# Designing an antibody Fv against a Methylobacter thioesterase domain protein

The target is a thioesterase domain-containing protein from Methylobacter sp. YRD-M1.

Target sequence: MINGFPIRVEFEDVDSYKIAHHTKLLAYMERARTLYFRNDGISLKKLPFAILVYQVSMRFIKPAKLFDELIVTAKIRECDGYTFKVDQKIFRDDELLVKAQVVHALQDFTTYEMVLVPDSIINMSGI

Starting Fv, numbered sequentially along each chain: VH: EVQLQESGPSLVKPSQTLSLTCSVTGDSVELYEWNWIRKFPGNKLEYMGYIDDFGSTGYSPSLKSRISITRDTSKNQHYLQLNSVTSEDTATYYCASFDEGPLSVKEYWGQGTTLTVSS VL: DIVMTQSHKFMSTSVGHRVSITCKASQDISTYLAWYQQKPGQSPKLLIYWASTRYTGVPDRFTGSGSGTDFTLTISNVQSEDLADYFCQQDYSSIWTFGGGTKLEIK

Predicted complex (target, then binder):
């Protein structure tokens, strides 16, 4: 059983040593979060608020290399009323390459005020 | 390879603060998420909370007002503090880590340390 | 809070028999369920994770099944050393919860 979103490291993602750039790893994690939200039936275009990345914490443990078959996981870790955290990891098989926590905030499109995290986000299944 | 050992007092009086230490050998404490679990005399298990490798914590709602989990990377230890204890906190306390990958899981448990809360 | 319910506090069986221990979650937890065995004087030991995957070194007589809200641990050909408490545990949430436990007694 595979938990997470598969992503392959491509030529455009690596430096001259065939190692993936950290900005590409961040993009992989964003792609995984987007799919995670959609798989739980959340339509990002229909929400009355923006989901903003407030803070990213990343720890690079081992390099991802050209053509590596990666699994990117995403799980809501905790909420504190106006923010929620998503824990993300990047694996090659069971080898952990990257750990991250991504703090999100919600902003109303009209008022620009911070929005309480709704139950629809709190109740998302883990992946 | 990774080994965990709980230490601390075996007896604490009501209203005092319980402080327990989990010592880690075989790898660095900052590479893992650390959990505290306790087993009551009636053989029920309760998850208490965690500290992750970024230092973020999460606590069981029933304990949130009086629990604190911290770590010291220079000593390779993590700690449980539980304030205002009562006889209902009498239990065996475990520290544990679970290294969950997409294909398999590895788990590590300490031996447990028994704490009695009694006047 | 995700409540995990083990409806039988005690179960009794004989060596060589088959026993099934059940666990029910208060909400859909997909396959994010683990089974633990705890023998007297020992730390809990992981038997099954992801509902049906055996942990390394666990004998084939232990099998896990179920998904969603209903889960079962089956022990075939029960041995005398299987005398223990058995707990289900959800890890769907970052704050885990355990079932109340089932004590297996061997006649």
């Amino acid at each position: 059983m595979i938990n997470g979103f598969p992503i392959r490291v491509e030529f455009e993602d690596v430096d001259s040593y065939k190692i993936a750039h950290h900005t590409k790893l961040l993009a992989y994690m964003e792609r995984a979060r987007t799919l995670y939200f959609r798989n739980d039936g959340i339509s990002l275009k229909k929400l009355p608020f923006a989901i903003l990345v407030y803070q990213v914490s990343m720890r690079f443990i081992k390099p991802a290399k050209l053509f590596d078959e990666l699994i990117v996981t995403a799980k809501i870790r905790e909420c504190d009323g106006y923010t929620f955290k998503v824990d993300q990891k990047i694996f090659r098989d069971d080898e952990l390459l990257v750990k991250a926590q991504v703090v999100h905030a919600l902003q109303d499109f009209t008022t620009y005020e911070m929005v309480l995290v709704p139950d629809s986000i709190i109740n998302m299944s883990g992946i | 390879e990774v080994q965990l050992q709980e230490s601390g007092p075996s007896l604490v009086k009501p209203s005092q603060t319980l402080s327990l230490t989990c010592s880690v050998t075989g790898d660095s404490v900052e590479l893992y998420e650390w959990n505290w679990i306790r087993k009551f005399p009636g053989n029920k298990l309760e998850y208490m909370g965690y500290i992750d490798d970024f230092g973020s914590t999460g606590y069981s709602p029933s304990l949130k007002s009086r629990i604190s989990i911290t770590r010291d990377t220079s000593k390779n230890q993590h700690y449980l503090q539980l304030n205002s204890v009562t006889s209902e906190d009498t239990a065996t306390y475990y520290c544990a880590s679970f290294d969950e990958g997409p294909l398999s899981v590895k788990e590590y448990w300490g031996q447990g340390t028994t704490l009695t809360v009694s006047s | 809070d995700i409540v995990m319910t083990q409806s039988h506090k005690f179960m009794s069986t004989s060596v060589g028999h088959r026993v099934s221990i059940t666990c029910k979650a208060s909400q859909d937890i997909s396959t994010y369920l683990a089974w633990y065995q705890q023998k007297p004087g020992q730390s809990p030991k992981l038997l099954i994770y992801w509902a049906s995957t055996r942990y390394t070194g666990v004998p084939d007589r232990f099998t896990g099944s179920g998904s969603g809200t209903d889960f079962t641990l089956t022990i075939s050909n029960v041995q005398s050393e299987d005398l223990a408490d058995y707990f289900c545990q959800q890890d769907y949430s970052s704050i885990w919860t355990f079932g109340g436990g089932t004590k297996l007694e061997i006649k």

All structures and binding effects here are computed predictions, not laboratory measurements.

## 1. VH E33Y

Problem: What happens with E33Y in CDR-H1?

Solution: The replacement is predicted to be harmful. VH Glu33 forms a salt bridge with target Arg77, despite lying near the like-charged target Asp87. Tyrosine leaves no reliable pose, perhaps because it removes that charge pairing and adds bulk.

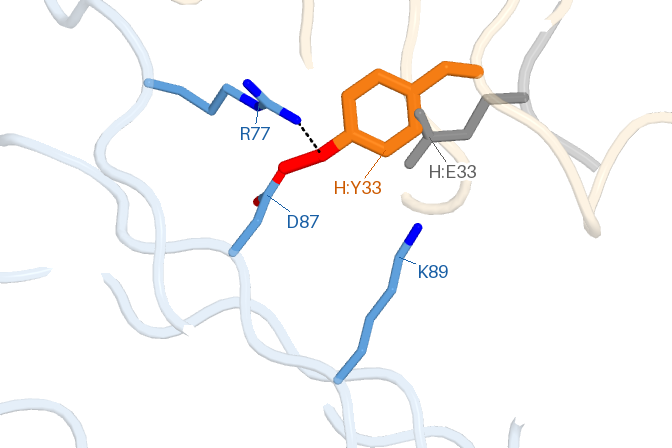
VH E33Y near target Arg77, Asp87 and Lys89, with the old side chain gray, the new orange and target residues blue. Dashes in these pictures mark polar contacts in a single prediction; the text goes by what most predictions agree on, which may be fewer bonds.

## 2. VH L103Y

Problem: How does L103Y in CDR-H3 fare?

Solution: It is predicted to be harmless, without being helpful. VH Leu103 rests against target Asp93 and Asp94, and its backbone hydrogen-bonds to Asp94. Tyrosine keeps Asp93 but exchanges Asp94 for target Ile2, apparently an even trade.

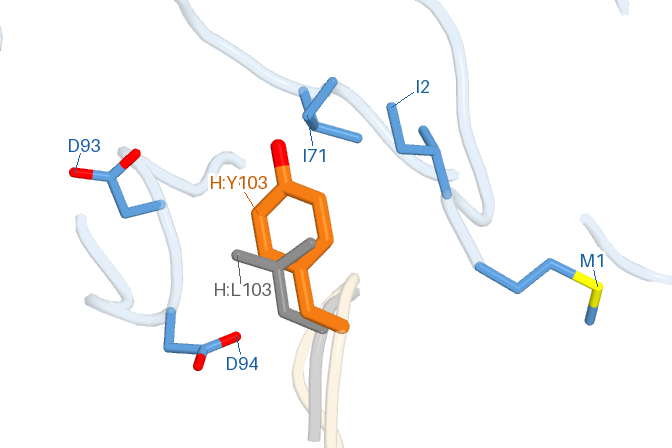
VH L103Y beside target Ile2, Asp93 and Asp94.

## 3. VH D53E/G58S/G101E

Problem: What does D53E/G58S/G101E do across CDR-H2 and CDR-H3?

Solution: The predicted effect is strongly negative, with no dependable pose. In the baseline, VH Asp53 pairs with target Lys99, VH Gly58 has no stable contact, and VH Gly101 grazes target Phe91 and Asp94. A glutamate near Asp94 could be repelled, but no single replacement can be blamed.

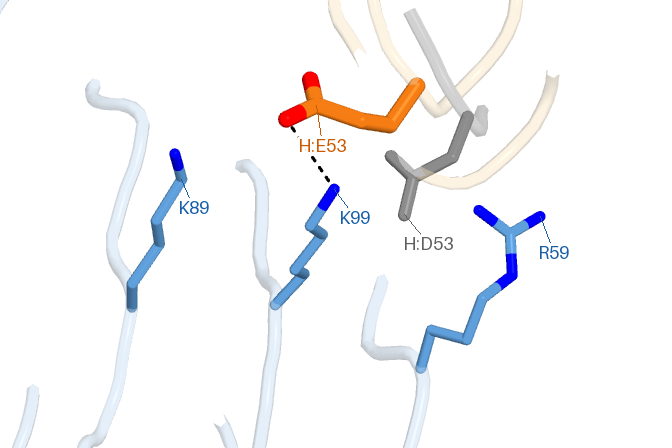
VH D53E with target Arg59, Lys89 and Lys99.

## 4. VL T31N

Problem: Does T31N in CDR-L1 matter?

Solution: The predicted effect is neutral. VL Thr31 only brushes target Met1, and asparagine makes no lasting contact, so little seems at stake.

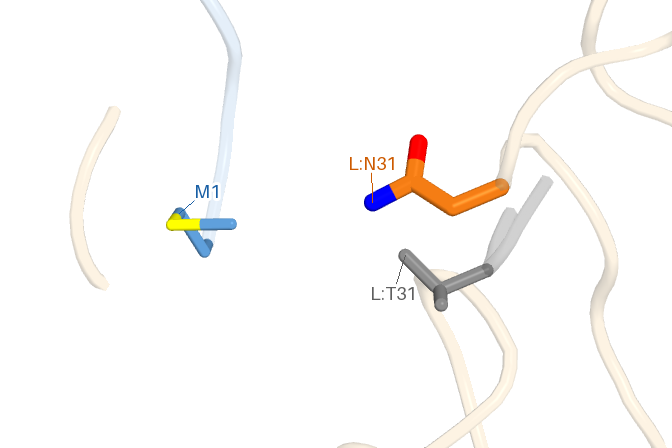
VL T31N near target Met1.

## 5. VH D52N

Problem: What follows from D52N in CDR-H2?

Solution: This replacement is predicted to boost binding and enters the baseline. VH Asp52 hydrogen-bonds to target Gln101 but sits close to target Asp87. Asparagine, similar in shape and uncharged, only skims both, so relief of repulsion probably outweighs the lost bond. VL Ser94 also gains hydrogen bonds to target Arg77 and the Ile76 backbone.

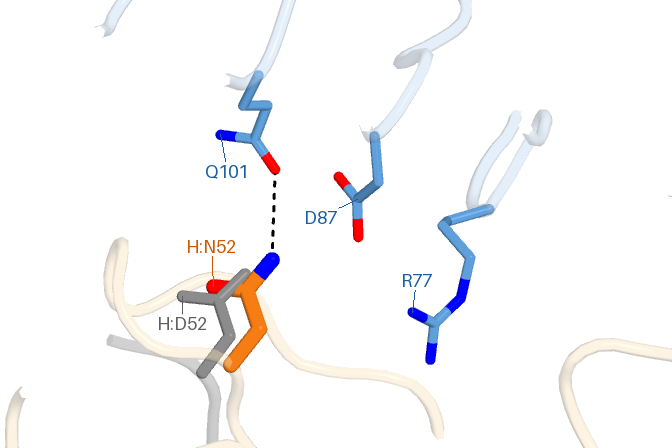
VH D52N among target Arg77, Asp87 and Gln101.

## 6. VH E30Q/Y32P/S56V

Problem: How does E30Q/Y32P/S56V in CDR-H1 and CDR-H2 compare?

Solution: It underperforms badly in silico and yields no trustworthy pose. Beforehand, the VH Glu30 backbone bonds to target Arg59, VH Tyr32 grazes target Lys99, and VH Ser56 hydrogen-bonds to target Lys85 and Gln101. Valine lacks serine's hydroxyl and proline may distort the loop; either could contribute.

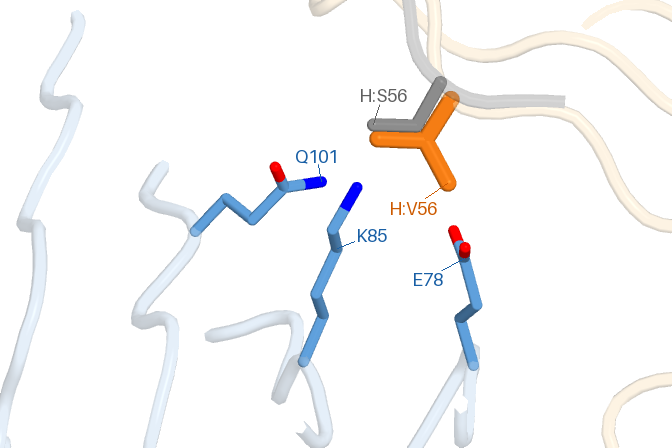
VH S56V with target Glu78, Lys85 and Gln101.

## 7. VH Y32R/S56G/S104Y

Problem: What about Y32R/S56G/S104Y, spanning the VH loops?

Solution: The candidate is predicted to diminish binding sharply, and its pose is uncertain. It removes the VH Ser56 hydroxyl, alters VH Ser104, which hydrogen-bonds to target Asp94 through side chain and backbone, and puts a positive charge near target Lys99. These possible causes cannot be separated.

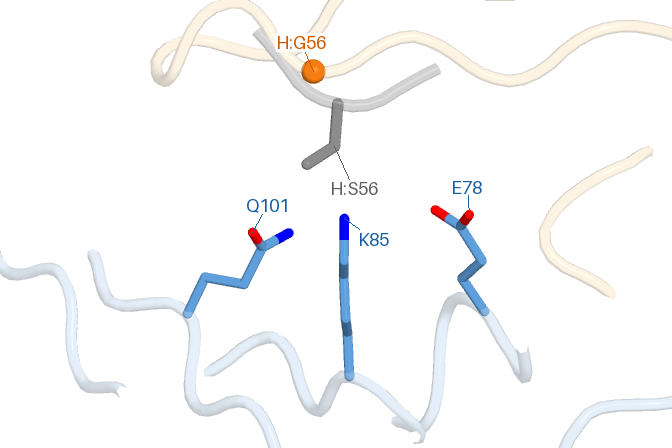
VH S56G with target Glu78, Lys85 and Gln101.

## 8. VH G101R/L103Y and VL D91K

Problem: What comes of combining VH G101R/L103Y in CDR-H3 with VL D91K in CDR-L3?

Solution: The combination outperforms in silico and becomes the baseline. Where glycine hardly reached, VH Arg101 lies against target Phe91 and Asp94 and hydrogen-bonds to the Asp94 backbone. VH Tyr103 keeps leucine's contacts and adds target Met1 and Ile71. VL Lys91, like the aspartate before it, only grazes target Lys75. Fuller packing may explain the gain, though L103Y alone was neutral earlier and the credit stays with the set.

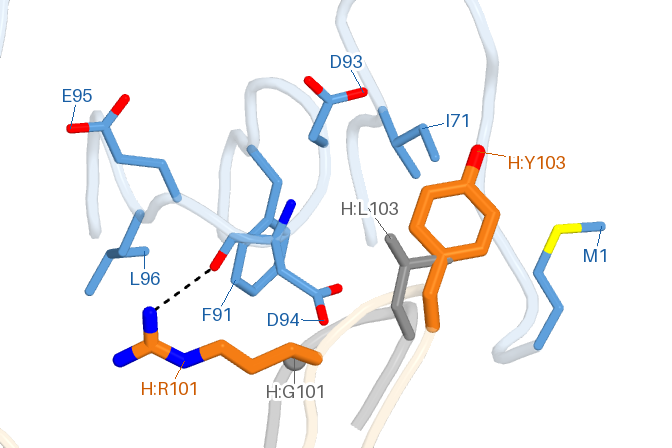
VH G101R/L103Y against target Met1, Ile71, Phe91, Asp93 and Asp94.

## 9. VH L31Y/F54D

Problem: What is the effect of L31Y/F54D in CDR-H1 and CDR-H2?

Solution: The pair is predicted to be harmful. VH Phe54 covers target Ser57, Arg59, Lys99, Ala100 and Gln101, whereas aspartate retains only Gln101. VH Tyr31 meets target Arg59 and Ile61 but loses leucine's backbone bond to Lys99. Losing the broad aromatic contact is a plausible cause, though not an isolated one.

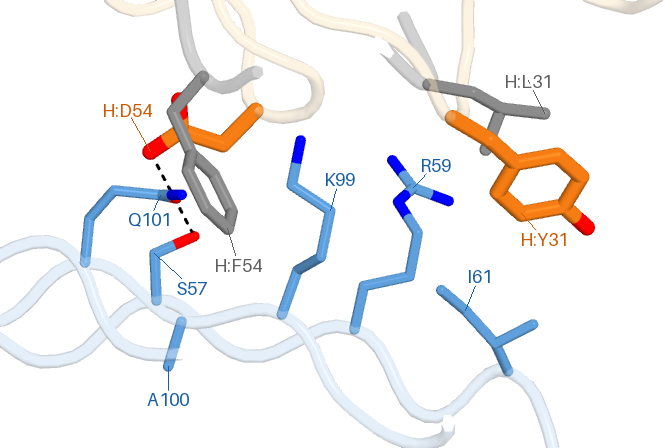
VH L31Y/F54D near target Ser57, Arg59, Ile61, Lys99 and Gln101.

## 10. VH R101G/Y103I and VL S94T

Problem: How do VH R101G/Y103I and VL S94T, in CDR-H3 and CDR-L3, perform together?

Solution: They underperform in silico. VH Gly101 scarcely reaches target Phe91 and Asp94, and VH Ile103 gives up target Met1 and Ile71. VL Thr94 still touches target Arg77 but loses serine's hydrogen bonds to the Ile76 and Ser125 backbones. Any of these losses could matter.

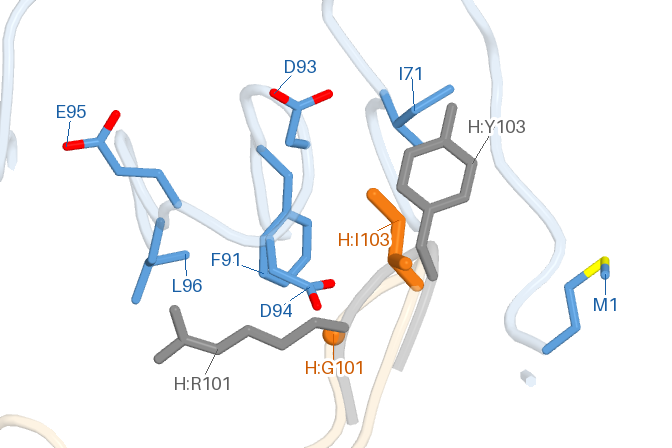
VH R101G/Y103I near target Met1, Ile71, Phe91 and Asp94.

## 11. VH D53S/P102L

Problem: What changes with D53S/P102L in CDR-H2 and CDR-H3?

Solution: Predicted binding stays about level. VH Ser53 loses the salt bridge to target Lys99 but keeps its backbone bond to target Arg59. VH Leu102, like proline, nestles against target Ile2, Ile71 and Phe91. The salt bridge appears dispensable here.

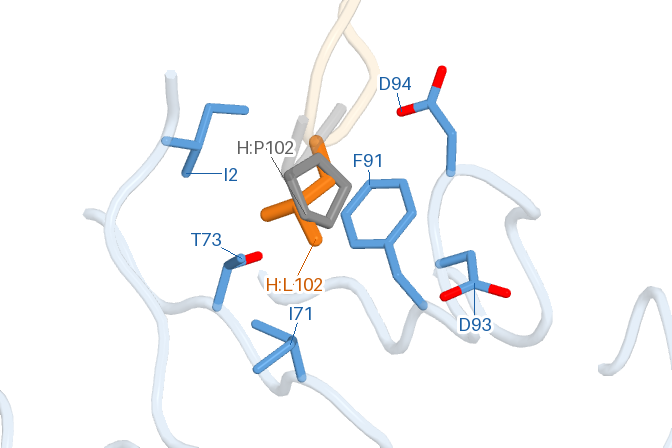
VH P102L with target Ile2, Ile71, Phe91 and Asp94.

## 12. VH P102L

Problem: And P102L by itself?

Solution: It is predicted to be harmless, with no gain. Leucine keeps target Ile71 and Phe91, loses Ile2 and forms a backbone bond to Asp94. VH Asn52 trades a hydrogen bond to target Asp87 for one to Gln101. These exchanges seem to balance.

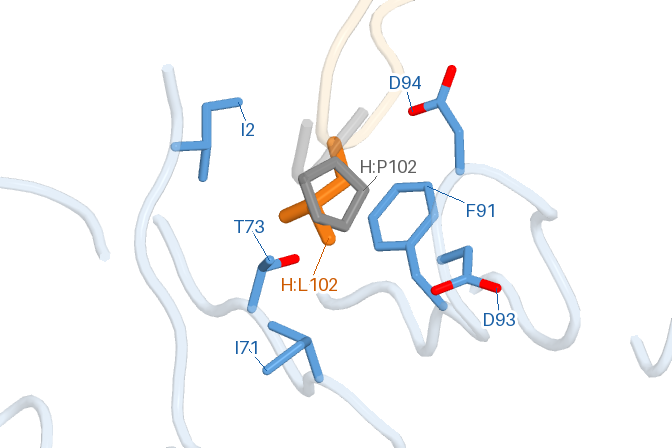
VH P102L beside target Ile2, Ile71 and Phe91.

## 13. VH R101L/Y103T

Problem: Where does R101L/Y103T in CDR-H3 lead?

Solution: The predicted effect is neutral. VH Leu101 preserves the packing with target Phe91 and Asp94, without arginine's hydrogen bond. VH Thr103 drops target Met1, Ile71 and Asp93 but adds a side-chain bond to Asp94. This suggests that position 101 needs bulk more than charge.

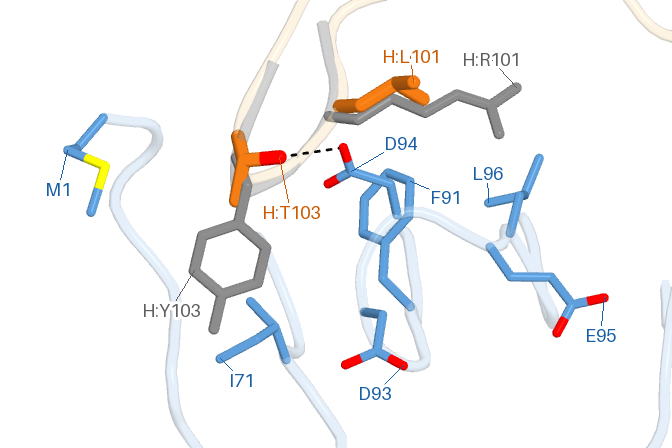
VH R101L/Y103T near target Ile71, Phe91, Asp93 and Asp94.

## 14. VH Y50Q/F54T/R101K

Problem: What results from Y50Q/F54T/R101K in CDR-H2 and CDR-H3?

Solution: The set is predicted to diminish binding. The pose shifts, with VH Gln50 touching target Ile127 instead of Arg77. VH Thr54 retains only target Gln101, and VH Lys101 keeps target Asp94 but not Phe91. The loss of aromatic packing may contribute, although the replacements are not tested separately.

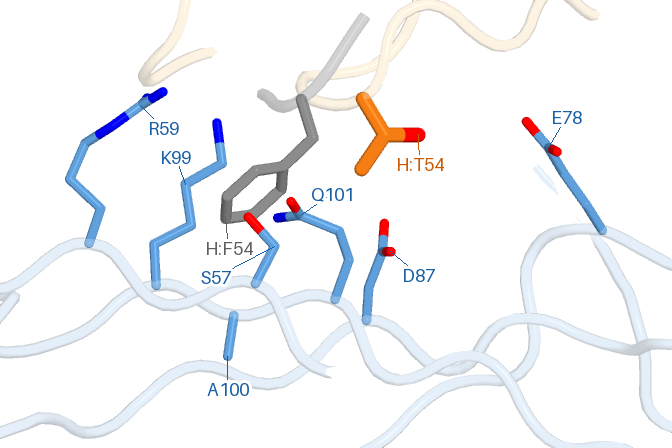
VH F54T with target Ser57, Arg59, Lys99 and Gln101.

## 15. VH P102F

Problem: How does P102F in CDR-H3 compare?

Solution: It performs on a par with the baseline in silico. Phenylalanine keeps target Ile2, Ile71 and Phe91 and reaches Gly4, while its backbone bonds to Asp94 instead of Ile2. This greasy patch apparently accepts nonpolar side chains of varied size.

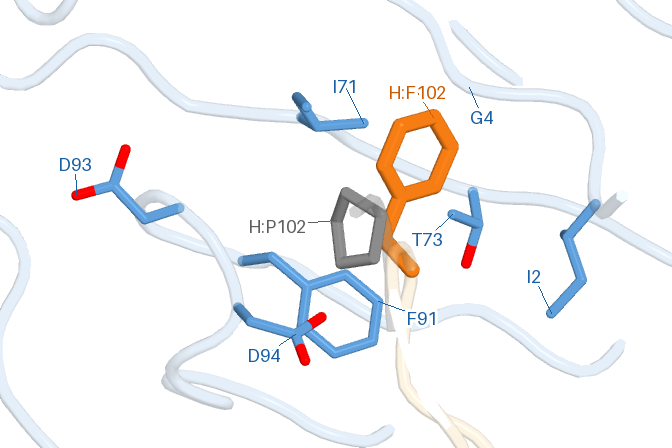
VH P102F against target Ile2, Gly4, Ile71 and Phe91.

## 16. VH R101G/Y103T and VL S94D

Problem: What happens when VH R101G/Y103T joins VL S94D?

Solution: The predicted effect is negative. VL Asp94 gains a salt bridge with target Arg77 but loses serine's bonds to the target Ile76 and Ser125 backbones. VH Gly101 sheds arginine's packing, and VH Thr103 holds only target Asp94. Since Thr103 was tolerated alongside Leu101, suspicion falls on the other replacements.

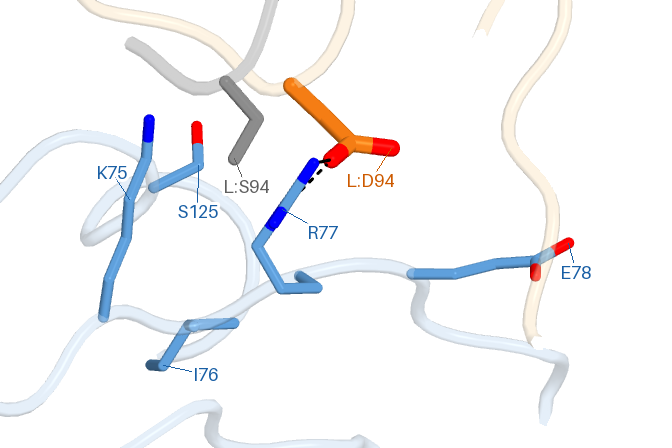
VL S94D near target Ile76, Arg77 and Ser125.

## 17. VH D53S/F98Y

Problem: What does D53S/F98Y in CDR-H2 and CDR-H3 do?

Solution: The pair is predicted to be helpful and becomes the baseline. VH Ser53 again gives up target Lys99 while keeping its backbone bond to Arg59, and neither residue at VH position 98 makes steady target contact. Elsewhere, VH Leu31 gains target Ile61 and VH Asn52 bonds to target Gln101, while some other hydrogen bonds disappear. D53S gave no gain alongside P102L, so Tyr98 may act indirectly, but the contacts do not explain the outcome.

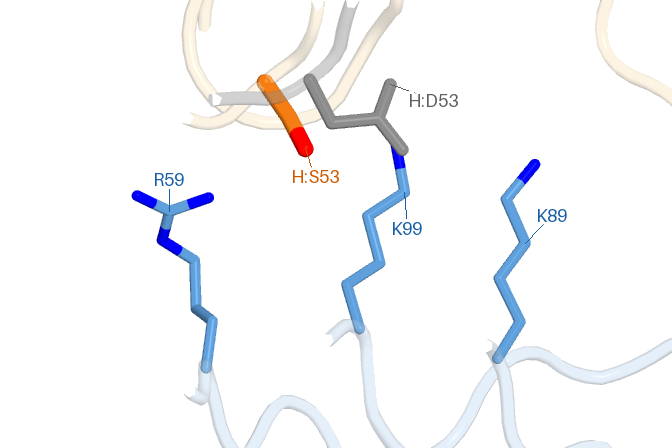
VH D53S with target Arg59, Lys89 and Lys99.

## The resulting design

Candidate 17 is the best overall, carrying VH D52N/D53S/F98Y/G101R/L103Y and VL D91K. It far outperforms the starting Fv in silico, and its interface is modelled with confidence.

Final sequence: VH: EVQLQESGPSLVKPSQTLSLTCSVTGDSVELYEWNWIRKFPGNKLEYMGYINSFGSTGYSPSLKSRISITRDTSKNQHYLQLNSVTSEDTATYYCASYDERPYSVKEYWGQGTTLTVSS VL: DIVMTQSHKFMSTSVGHRVSITCKASQDISTYLAWYQQKPGQSPKLLIYWASTRYTGVPDRFTGSGSGTDFTLTISNVQSEDLADYFCQQKYSSIWTFGGGTKLEIK

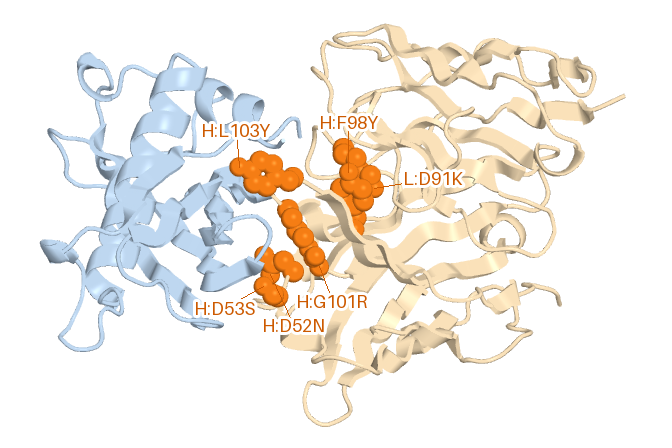
The final complex, with the target pale blue, the binder pale orange and side chains that differ from the start as orange spheres.

## What this target wants from a binder

Along the target's strands, the predictions favor an acid at VH 33 to pair with Arg77, and neutral asparagine at VH 52 beside Asp87. They also favor keeping aromatic VH Tyr50 against target Arg77, VH Phe54 across target Ser57 to Arg59 and Lys99 to Gln101, and the VH Ser56 hydroxyl at target Lys85 and Gln101, though these were only changed in groups.

Around target Ile71, Phe91 and Asp94, the predictions favor a substantial side chain at VH 101, such as arginine or leucine, and a nonpolar one at VH 102. VH 103 is more permissive. Small, hydrogen-bonding serines appear to suit VH 104, at target Asp94, and VL 94, at target Arg77.

The predictions argue against acids beside target Asp87 at VH 52, tyrosine at VH 33 and, less certainly, small polar residues at VH 54 or glycine or glutamate at VH 101. A salt bridge is no guarantee: the best design does without the one to target Lys99, and a candidate that adds one to Arg77 still underperforms in silico.